Client: The target is a gamma-glutamylcyclotransferase AIG2-like domain-containing protein from Deferribacterales.

Target sequence: MIIFVYGTLMKGFSGHNEYLTGKEPEAKGYIKGELFHLPEGYPIAIENSVSEVYGEIYCVTEESLFRIREYEDIDEADPLYIEKAVKVYTDREVVQAAVFLASKRYEKQIREKGVPVLSGRWRDFIL

Starting nanobody, numbered sequentially along the chain: QVQLVETGGGLVQPGGSLRLSCAASGFSSNTLFIGWARQVPGKGLEWVSYILRSGTAQYQDSVKGRFTISRDNAKSTVYLQMNSLKPEDTAVYYCATLERGYSSGRYEFSWGQGTQVTVSS

Folding the sequences together gives this model.
Amino acid sequence: MIIFVYGTLMKGFSGHNEYLTGKEPEAKGYIKGELFHLPEGYPIAIENSVSEVYGEIYCVTEESLFRIREYEDIDEADPLYIEKAVKVYTDREVVQAAVFLASKRYEKQIREKGVPVLSGRWRDFIL
Amino acid sequence: QVQLVETGGGLVQPGGSLRLSCAASGFSSNTLFIGWARQVPGKGLEWVSYILRSGTAQYQDSVKGRFTISRDNAKSTVYLQMNSLKPEDTAVYYCATLERGYSSGRYEFSWGQGTQVTVSS
């Protein structure tokens, strides 16, 4: 199973240490969207054609993906994140991957309370 | 906390230049960035540029190549040099910081009061 991550699941962050322990990214790439940093200390992407959100591609087991879905709280009645299959653009190819993106019902609040990460690179923004 | 005072706004013709200043007290290791947002008439607030703790500057696409953000640590001041100004740059410009709360870990803004920039012939 192929996932794209752009926040705390990236190598060197707490989510990676917990859910992707010891794994290296299969590739780096970007999705089309706008990236925001939330007051809670983690990022969220709104999918659109406006900009790019940079991150990492991982090959994961079904068990690892199940744990990651629980981490992202996607099964809540009113989830902040939704899971979607999207195109990820790498230096060599376009890859289909699962990505955790902003639910449309929260987009206004994200724009009001979040800080746009203008480069689309959360690692550079937070470090 | 950080206190912010903007100066340097005004009226300028298209193609002209302005330099905004933001005098800031109390930069710390908890200050993630300092920068500029603008309130464009008839639109919402949009971020223009900020300078990160590392000293790295970032810009929204519409101002790249025209605007330059810089920091003078000796004066505790951040500048926005705005060149090749367009009518679309007309806005109230706000200086802002993002702070990580030392005990809470939550990120919070501090805002200045704003300075008007008007680009009109």

Consultant: All structures and binding effects here are computed estimates that no experiment has tested.

Client: What does the swap Y50L do in the binder's CDR2?

Consultant: This mutant is predicted to bind more weakly, so the starting design remains the template, the best design so far. Y50 hydrogen-bonds to the target backbone at P116 and L118 and rests against target L118 and F125. Leucine has neither the hydroxyl nor the ring, which may explain why no reliable binding pose emerges.

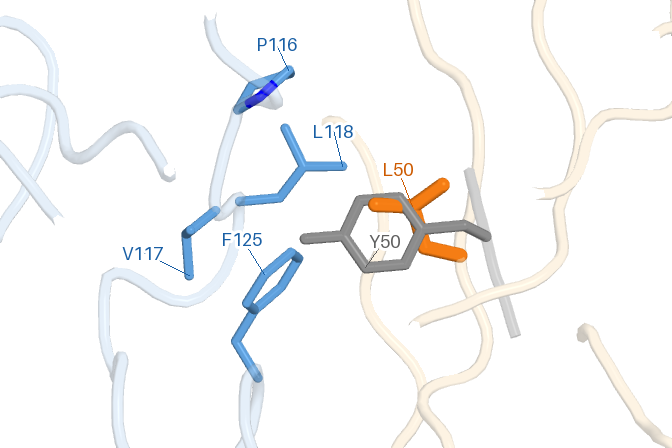
Y50L beside target P116, L118 and F125, with the old side chain gray, the new one orange and target residues blue. Throughout, dashed lines are the polar contacts of just the one model drawn; some don't hold up in repeat predictions, and the text doesn't count them.

Client: And R106S, in CDR3?

Consultant: It ranks lower than the template. R106 forms a salt bridge with target E40, which a short, neutral serine cannot make. The mutant's placement is uncertain, however, so the cost could come from the lost charge, the lost bulk or a change in the loop.

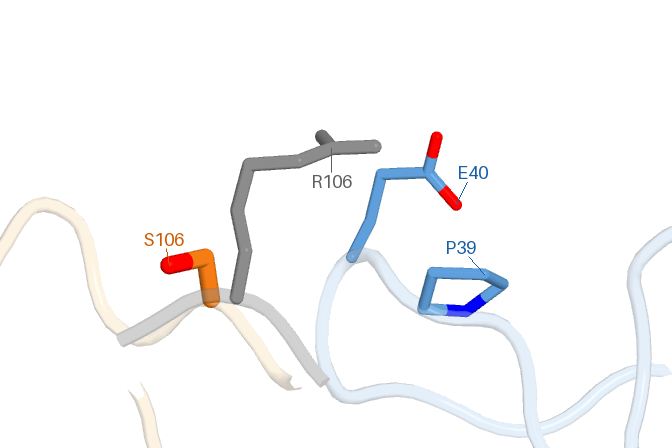
R106S near target P39 and E40.

Client: What about L52E+Y59S, both in CDR2?

Consultant: The pair is expected to reduce affinity. Binder L52 lies against target F125, while Y59 only grazes target L118. A charged glutamate is plausibly a poor neighbor for a phenyl ring, but the modeled complex is unreliable and neither swap is isolated.

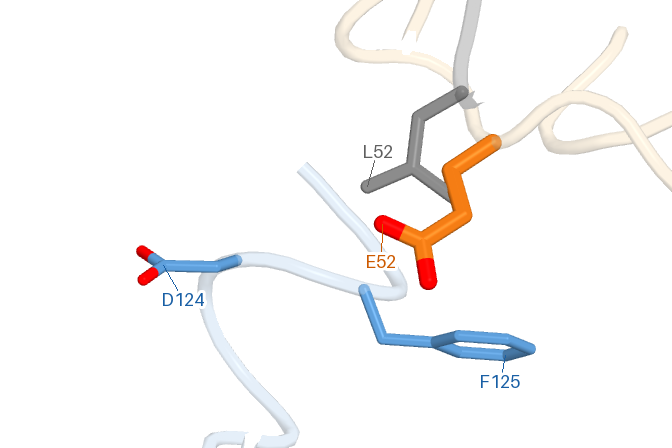
L52E beside target D124 and F125.

Client: How does L98S+R106Q in CDR3 fare?

Consultant: It is predicted to bind worse. Serine takes away the hydrophobic side chain that meets target V115, and glutamine removes the charge that pairs with target E40. Either could matter, and there is no trustworthy pose to show what the new residues do.

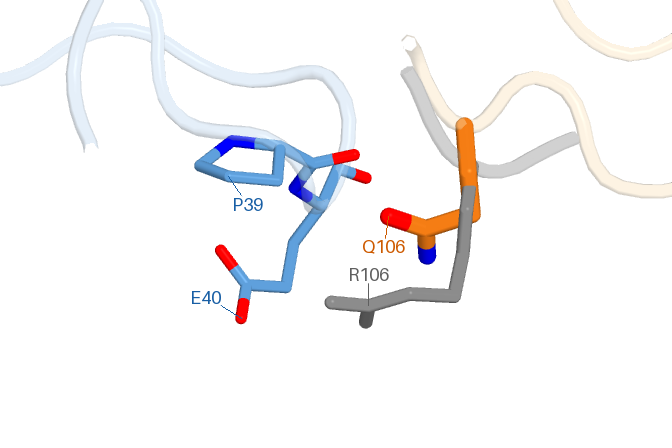
R106Q near target P39 and E40.

Client: What happens with L32M+F33L in CDR1?

Consultant: This mutant is predicted to bind far more tightly and becomes the template. Binder L32 touches target F125 and I126, whereas M32 touches only I126. Binder F33 touches target V115 and F125, whereas L33 keeps only F125. Flexible methionine and smaller leucine may fit this hydrophobic patch more comfortably, but the contacts alone don't explain the gain, and the credit belongs to the pair.

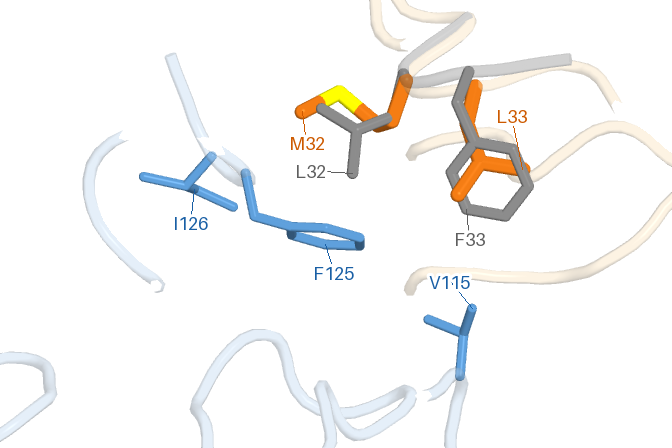
L32M+F33L with target V115, F125 and I126.

Client: And Y50A+Y107F, spanning CDR2 and CDR3?

Consultant: It ranks far below the new template. Alanine strips away the ring and hydroxyl of binder Y50. Binder Y107 nestles against target H37, P39, G41 and I126, and its backbone hydrogen-bonds to that of P39. Phenylalanine could in principle do the same, so Y50A is the likelier cause, though the mutant cannot be placed with confidence.

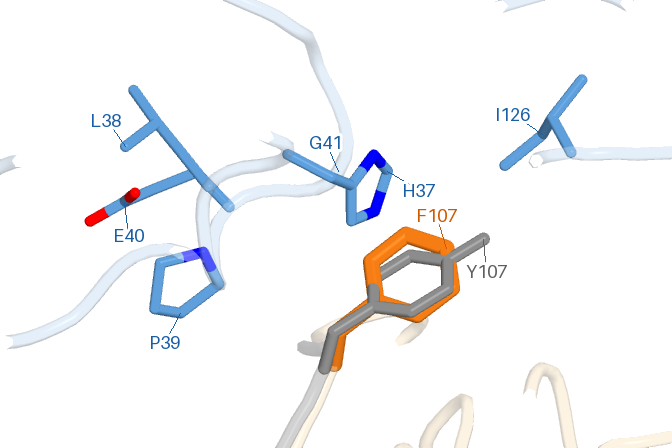
Y107F among target H37, P39, G41 and I126.

Client: What does Q58L in CDR2 do?

Consultant: It is expected to enhance affinity, and it joins M32 and L33 in the template. Q58 contacts target L118 and hydrogen-bonds to the backbone of target S119. Leucine gives up that bond and lies against both residues. Nonpolar contact seems worth more here, perhaps because glutamine must shed bound water to make its bond.

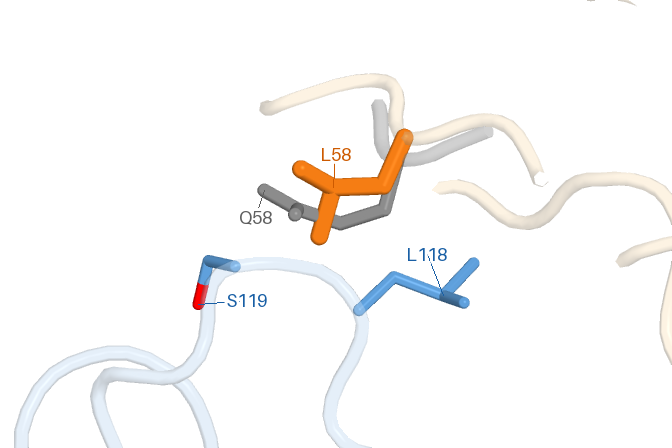
Q58L beside target L118 and S119.

Client: And L58F at the same position?

Consultant: Predicted binding is much weaker, so L58 stays. Phenylalanine still meets target L118 and S119, but binder R53 in CDR2 loses its hydrogen bond to the backbone of target I126. The larger, rigid ring may shift the loop, which suggests that shape matters here as well as hydrophobicity.

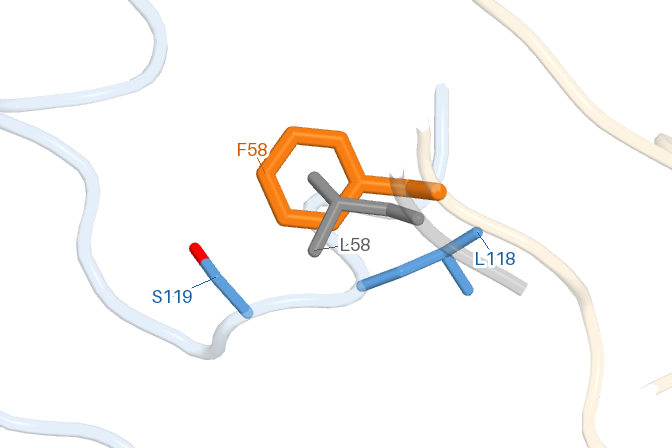
L58F beside target L118 and S119.

Client: How about M32L+Y107W?

Consultant: That mutant ranks lower. Back at binder position 32, leucine again touches target F125 as well as I126, and tryptophan keeps the contacts of Y107. Elsewhere, binder R53 loses its hydrogen bond to the backbone of target L127. This pair alone cannot tell us which swap is responsible.

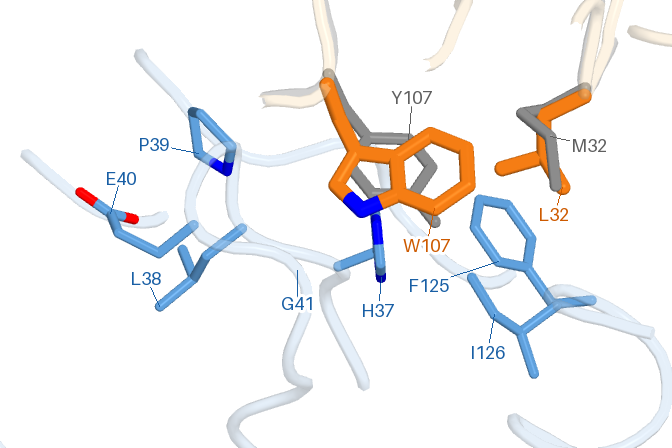
M32L+Y107W with target H37, P39, G41, F125 and I126.

Client: What about Y107W alone?

Consultant: It ranks about level with the template, which keeps Y107. Tryptophan meets target H37, P39, G41 and I126 and preserves the backbone bond to P39. That points to M32L as the liability in the previous pair. The bond from binder R53 to target I126 disappears here without evident cost, so its loss probably doesn't explain L58F by itself.

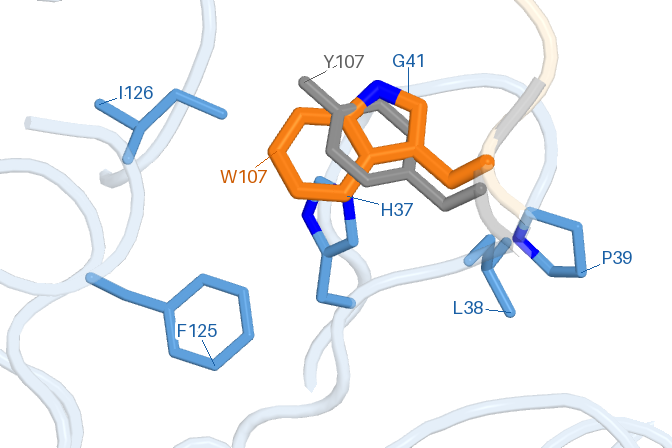
Y107W among target H37, P39, G41 and I126.

Client: What comes of M32Q+Y107L?

Consultant: It is predicted to bind far worse. Binder Q32 trades methionine's contact with target I126 for a hydrogen bond to the backbone of target F125. L107 keeps the backbone bond to target P39, but otherwise rests only on H37. The losses spread, with binder R53, L98 and R106 giving up their interactions with target I126, F125 and E40, respectively.

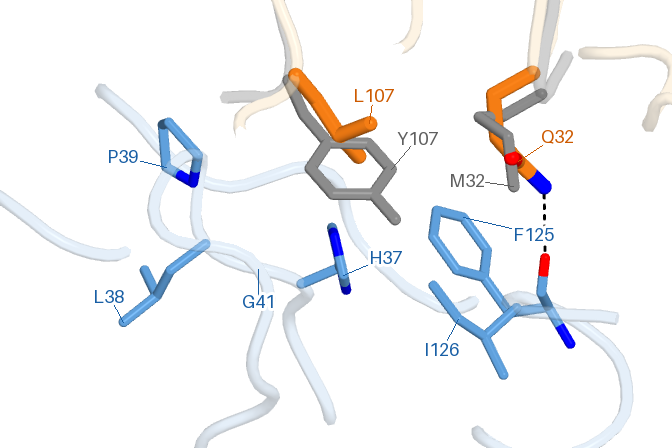
M32Q+Y107L with target H37, P39, F125 and I126.

Client: And Y107L by itself?

Consultant: A large drop in affinity is expected. Leucine retains only target H37, and the backbone bond to P39 goes too. Binder R53 and R106 again lose their bonds to target I126 and E40, and framework W47 parts from target V115. A broad aromatic ring apparently spans this site in a way that branched leucine cannot, and may steady the surrounding interface.

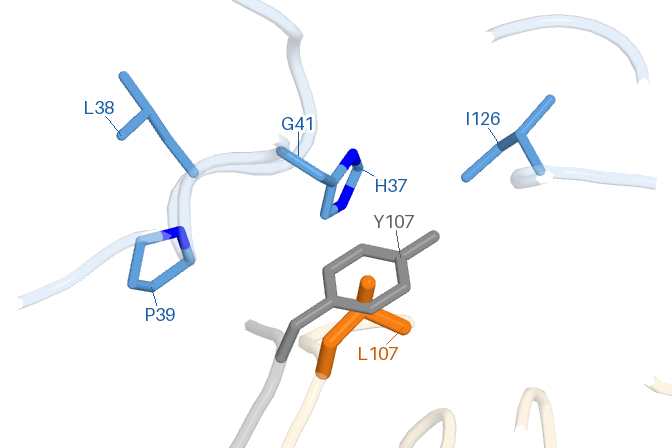
Y107L among target H37, P39, G41 and I126.

Client: How does Y50F+R53Q in CDR2 compare?

Consultant: It ranks far lower. In the template, Y50 hydrogen-bonds to the target backbone at P116 and L118, and R53 does so at I126 and L127. Phenylalanine lacks the hydroxyl, and glutamine is shorter than arginine and neutral. Losing that hold on the backbone is a plausible cause, but the pose is uncertain and the swaps cannot be separated.

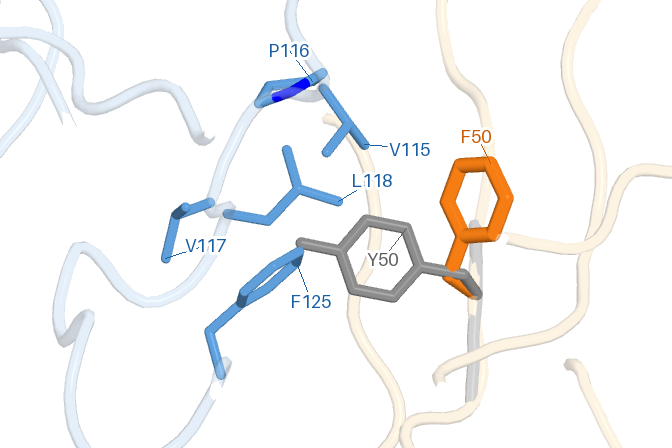
Y50F, laid onto the template's pose, near target P116, L118 and F125.

Client: What about Y50H+Y107F?

Consultant: This one is predicted to bind much more weakly, with no dependable arrangement on the target. Histidine can form hydrogen bonds, but may fall short of the target backbone at P116 and L118. Since binder position 107 accepts tryptophan, suspicion falls mainly on Y50H, although Y107F is not isolated.

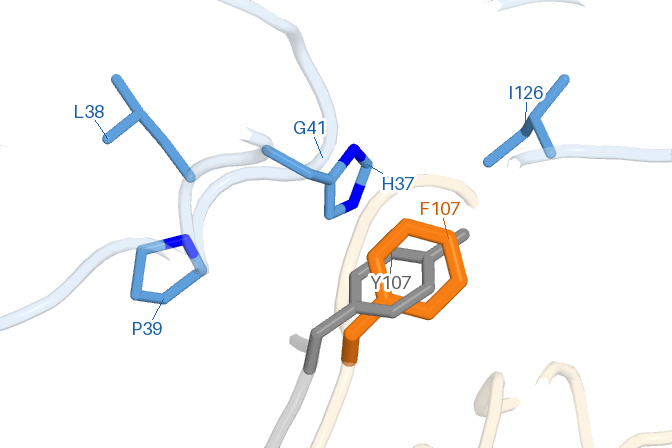
Y107F with target H37, L38, P39, G41 and I126.

Client: And Y50L+Y107K?

Consultant: The pair is expected to reduce affinity sharply. Y50L already ranks lower by itself in the starting design, and lysine puts a flexible, charged chain where a ring lies against target H37, P39, G41 and I126. Both may contribute, though the complex is too uncertain to show new contacts.

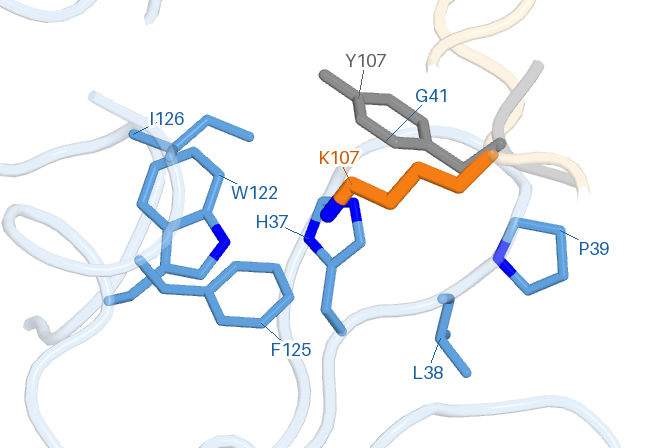
Y107K, laid onto the template's pose, near target H37, P39, G41 and I126.

Client: What does Y107G do?

Consultant: The mutant ranks far lower and has no convincing bound pose. Glycine could still offer a backbone hydrogen bond to target P39, but has no side chain to cover H37, G41 or I126. It may also loosen the binder's CDR3.

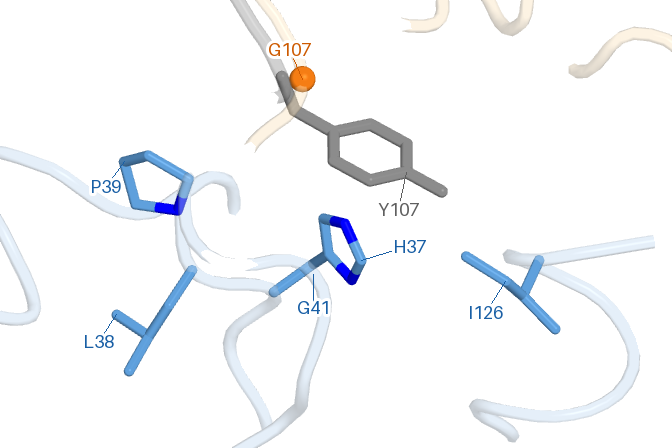
Y107G, laid onto the template's pose, near target H37, P39, G41 and I126.

Client: How does R106L+F109V in CDR3 fare?

Consultant: It is predicted to bind better and becomes the template. L106 gives up the salt bridge and only brushes target P39 and E40. V109 just reaches target V115, which F109 rests against, while binder L98 gains contact with V115. The smaller valine may make room for L98, but neither swap can be credited alone. The salt bridge is evidently dispensable in this setting. The lower-ranking mutants with serine or glutamine at 106 come from a different template, so they are not a clean comparison.

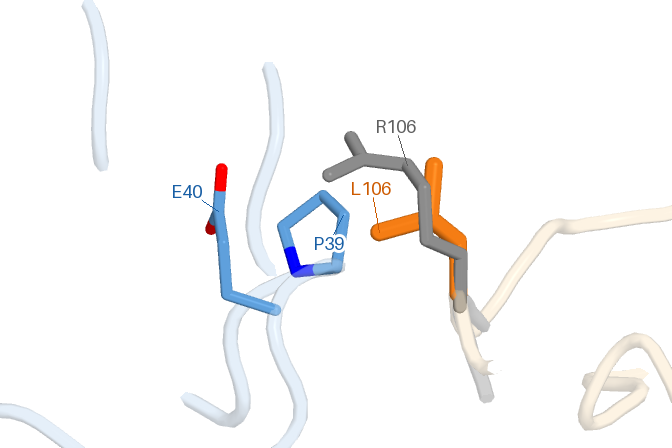
R106L near target P39 and E40.

Client: Which design is best overall?

Consultant: The one carrying L32M+F33L+Q58L+R106L+F109V. It is predicted to bind far more tightly than the starting nanobody, and its interface is modeled with confidence.

Final sequence: QVQLVETGGGLVQPGGSLRLSCAASGFSSNTMLIGWARQVPGKGLEWVSYILRSGTALYQDSVKGRFTISRDNAKSTVYLQMNSLKPEDTAVYYCATLERGYSSGLYEVSWGQGTQVTVSS

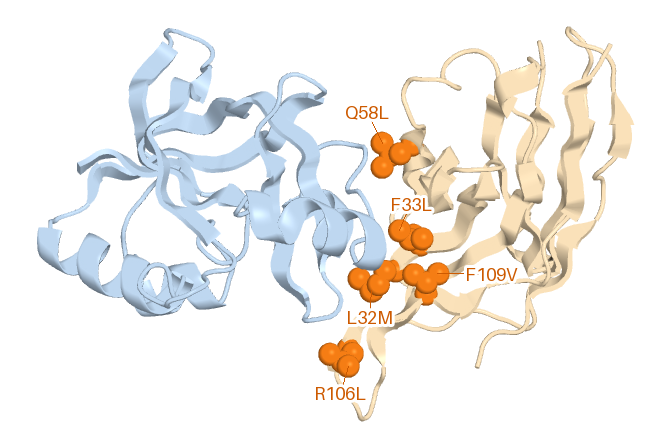
The final complex, with the target pale blue, the binder pale orange and side chains that differ from the start as orange spheres.

Client: So what does this target want from a binder?

Consultant: The predictions favor well-fitted hydrophobic side chains over target V115, L118, F125 and I126, together with hydrogen bonds to the exposed target backbone. Binder Y50 supplies both kinds of contact, and every mutant that replaces it ranks lower. Binder R53 reaches the target backbone at I126 and L127, though its own contribution is not isolated. Binder position 107 favors a large aromatic residue, tyrosine or tryptophan, against target H37, P39, G41 and I126.

Around these, the favored binder has methionine at 32 paired with leucine at 33, and leucine at 58, with W47, L52 and L98 completing the nonpolar surface. At the edge, L106 and V109 together rank above arginine and phenylalanine.

The predictions argue against leucine or glycine at 107, phenylalanine at 58 and, in the starting design, serine at 106. Polar swaps at 32, 52 and 98 also look unfavorable, though they appear only in pairs. Fit seems to count for more than bulk, since both swaps from phenylalanine to a smaller aliphatic residue belong to higher-ranking mutants.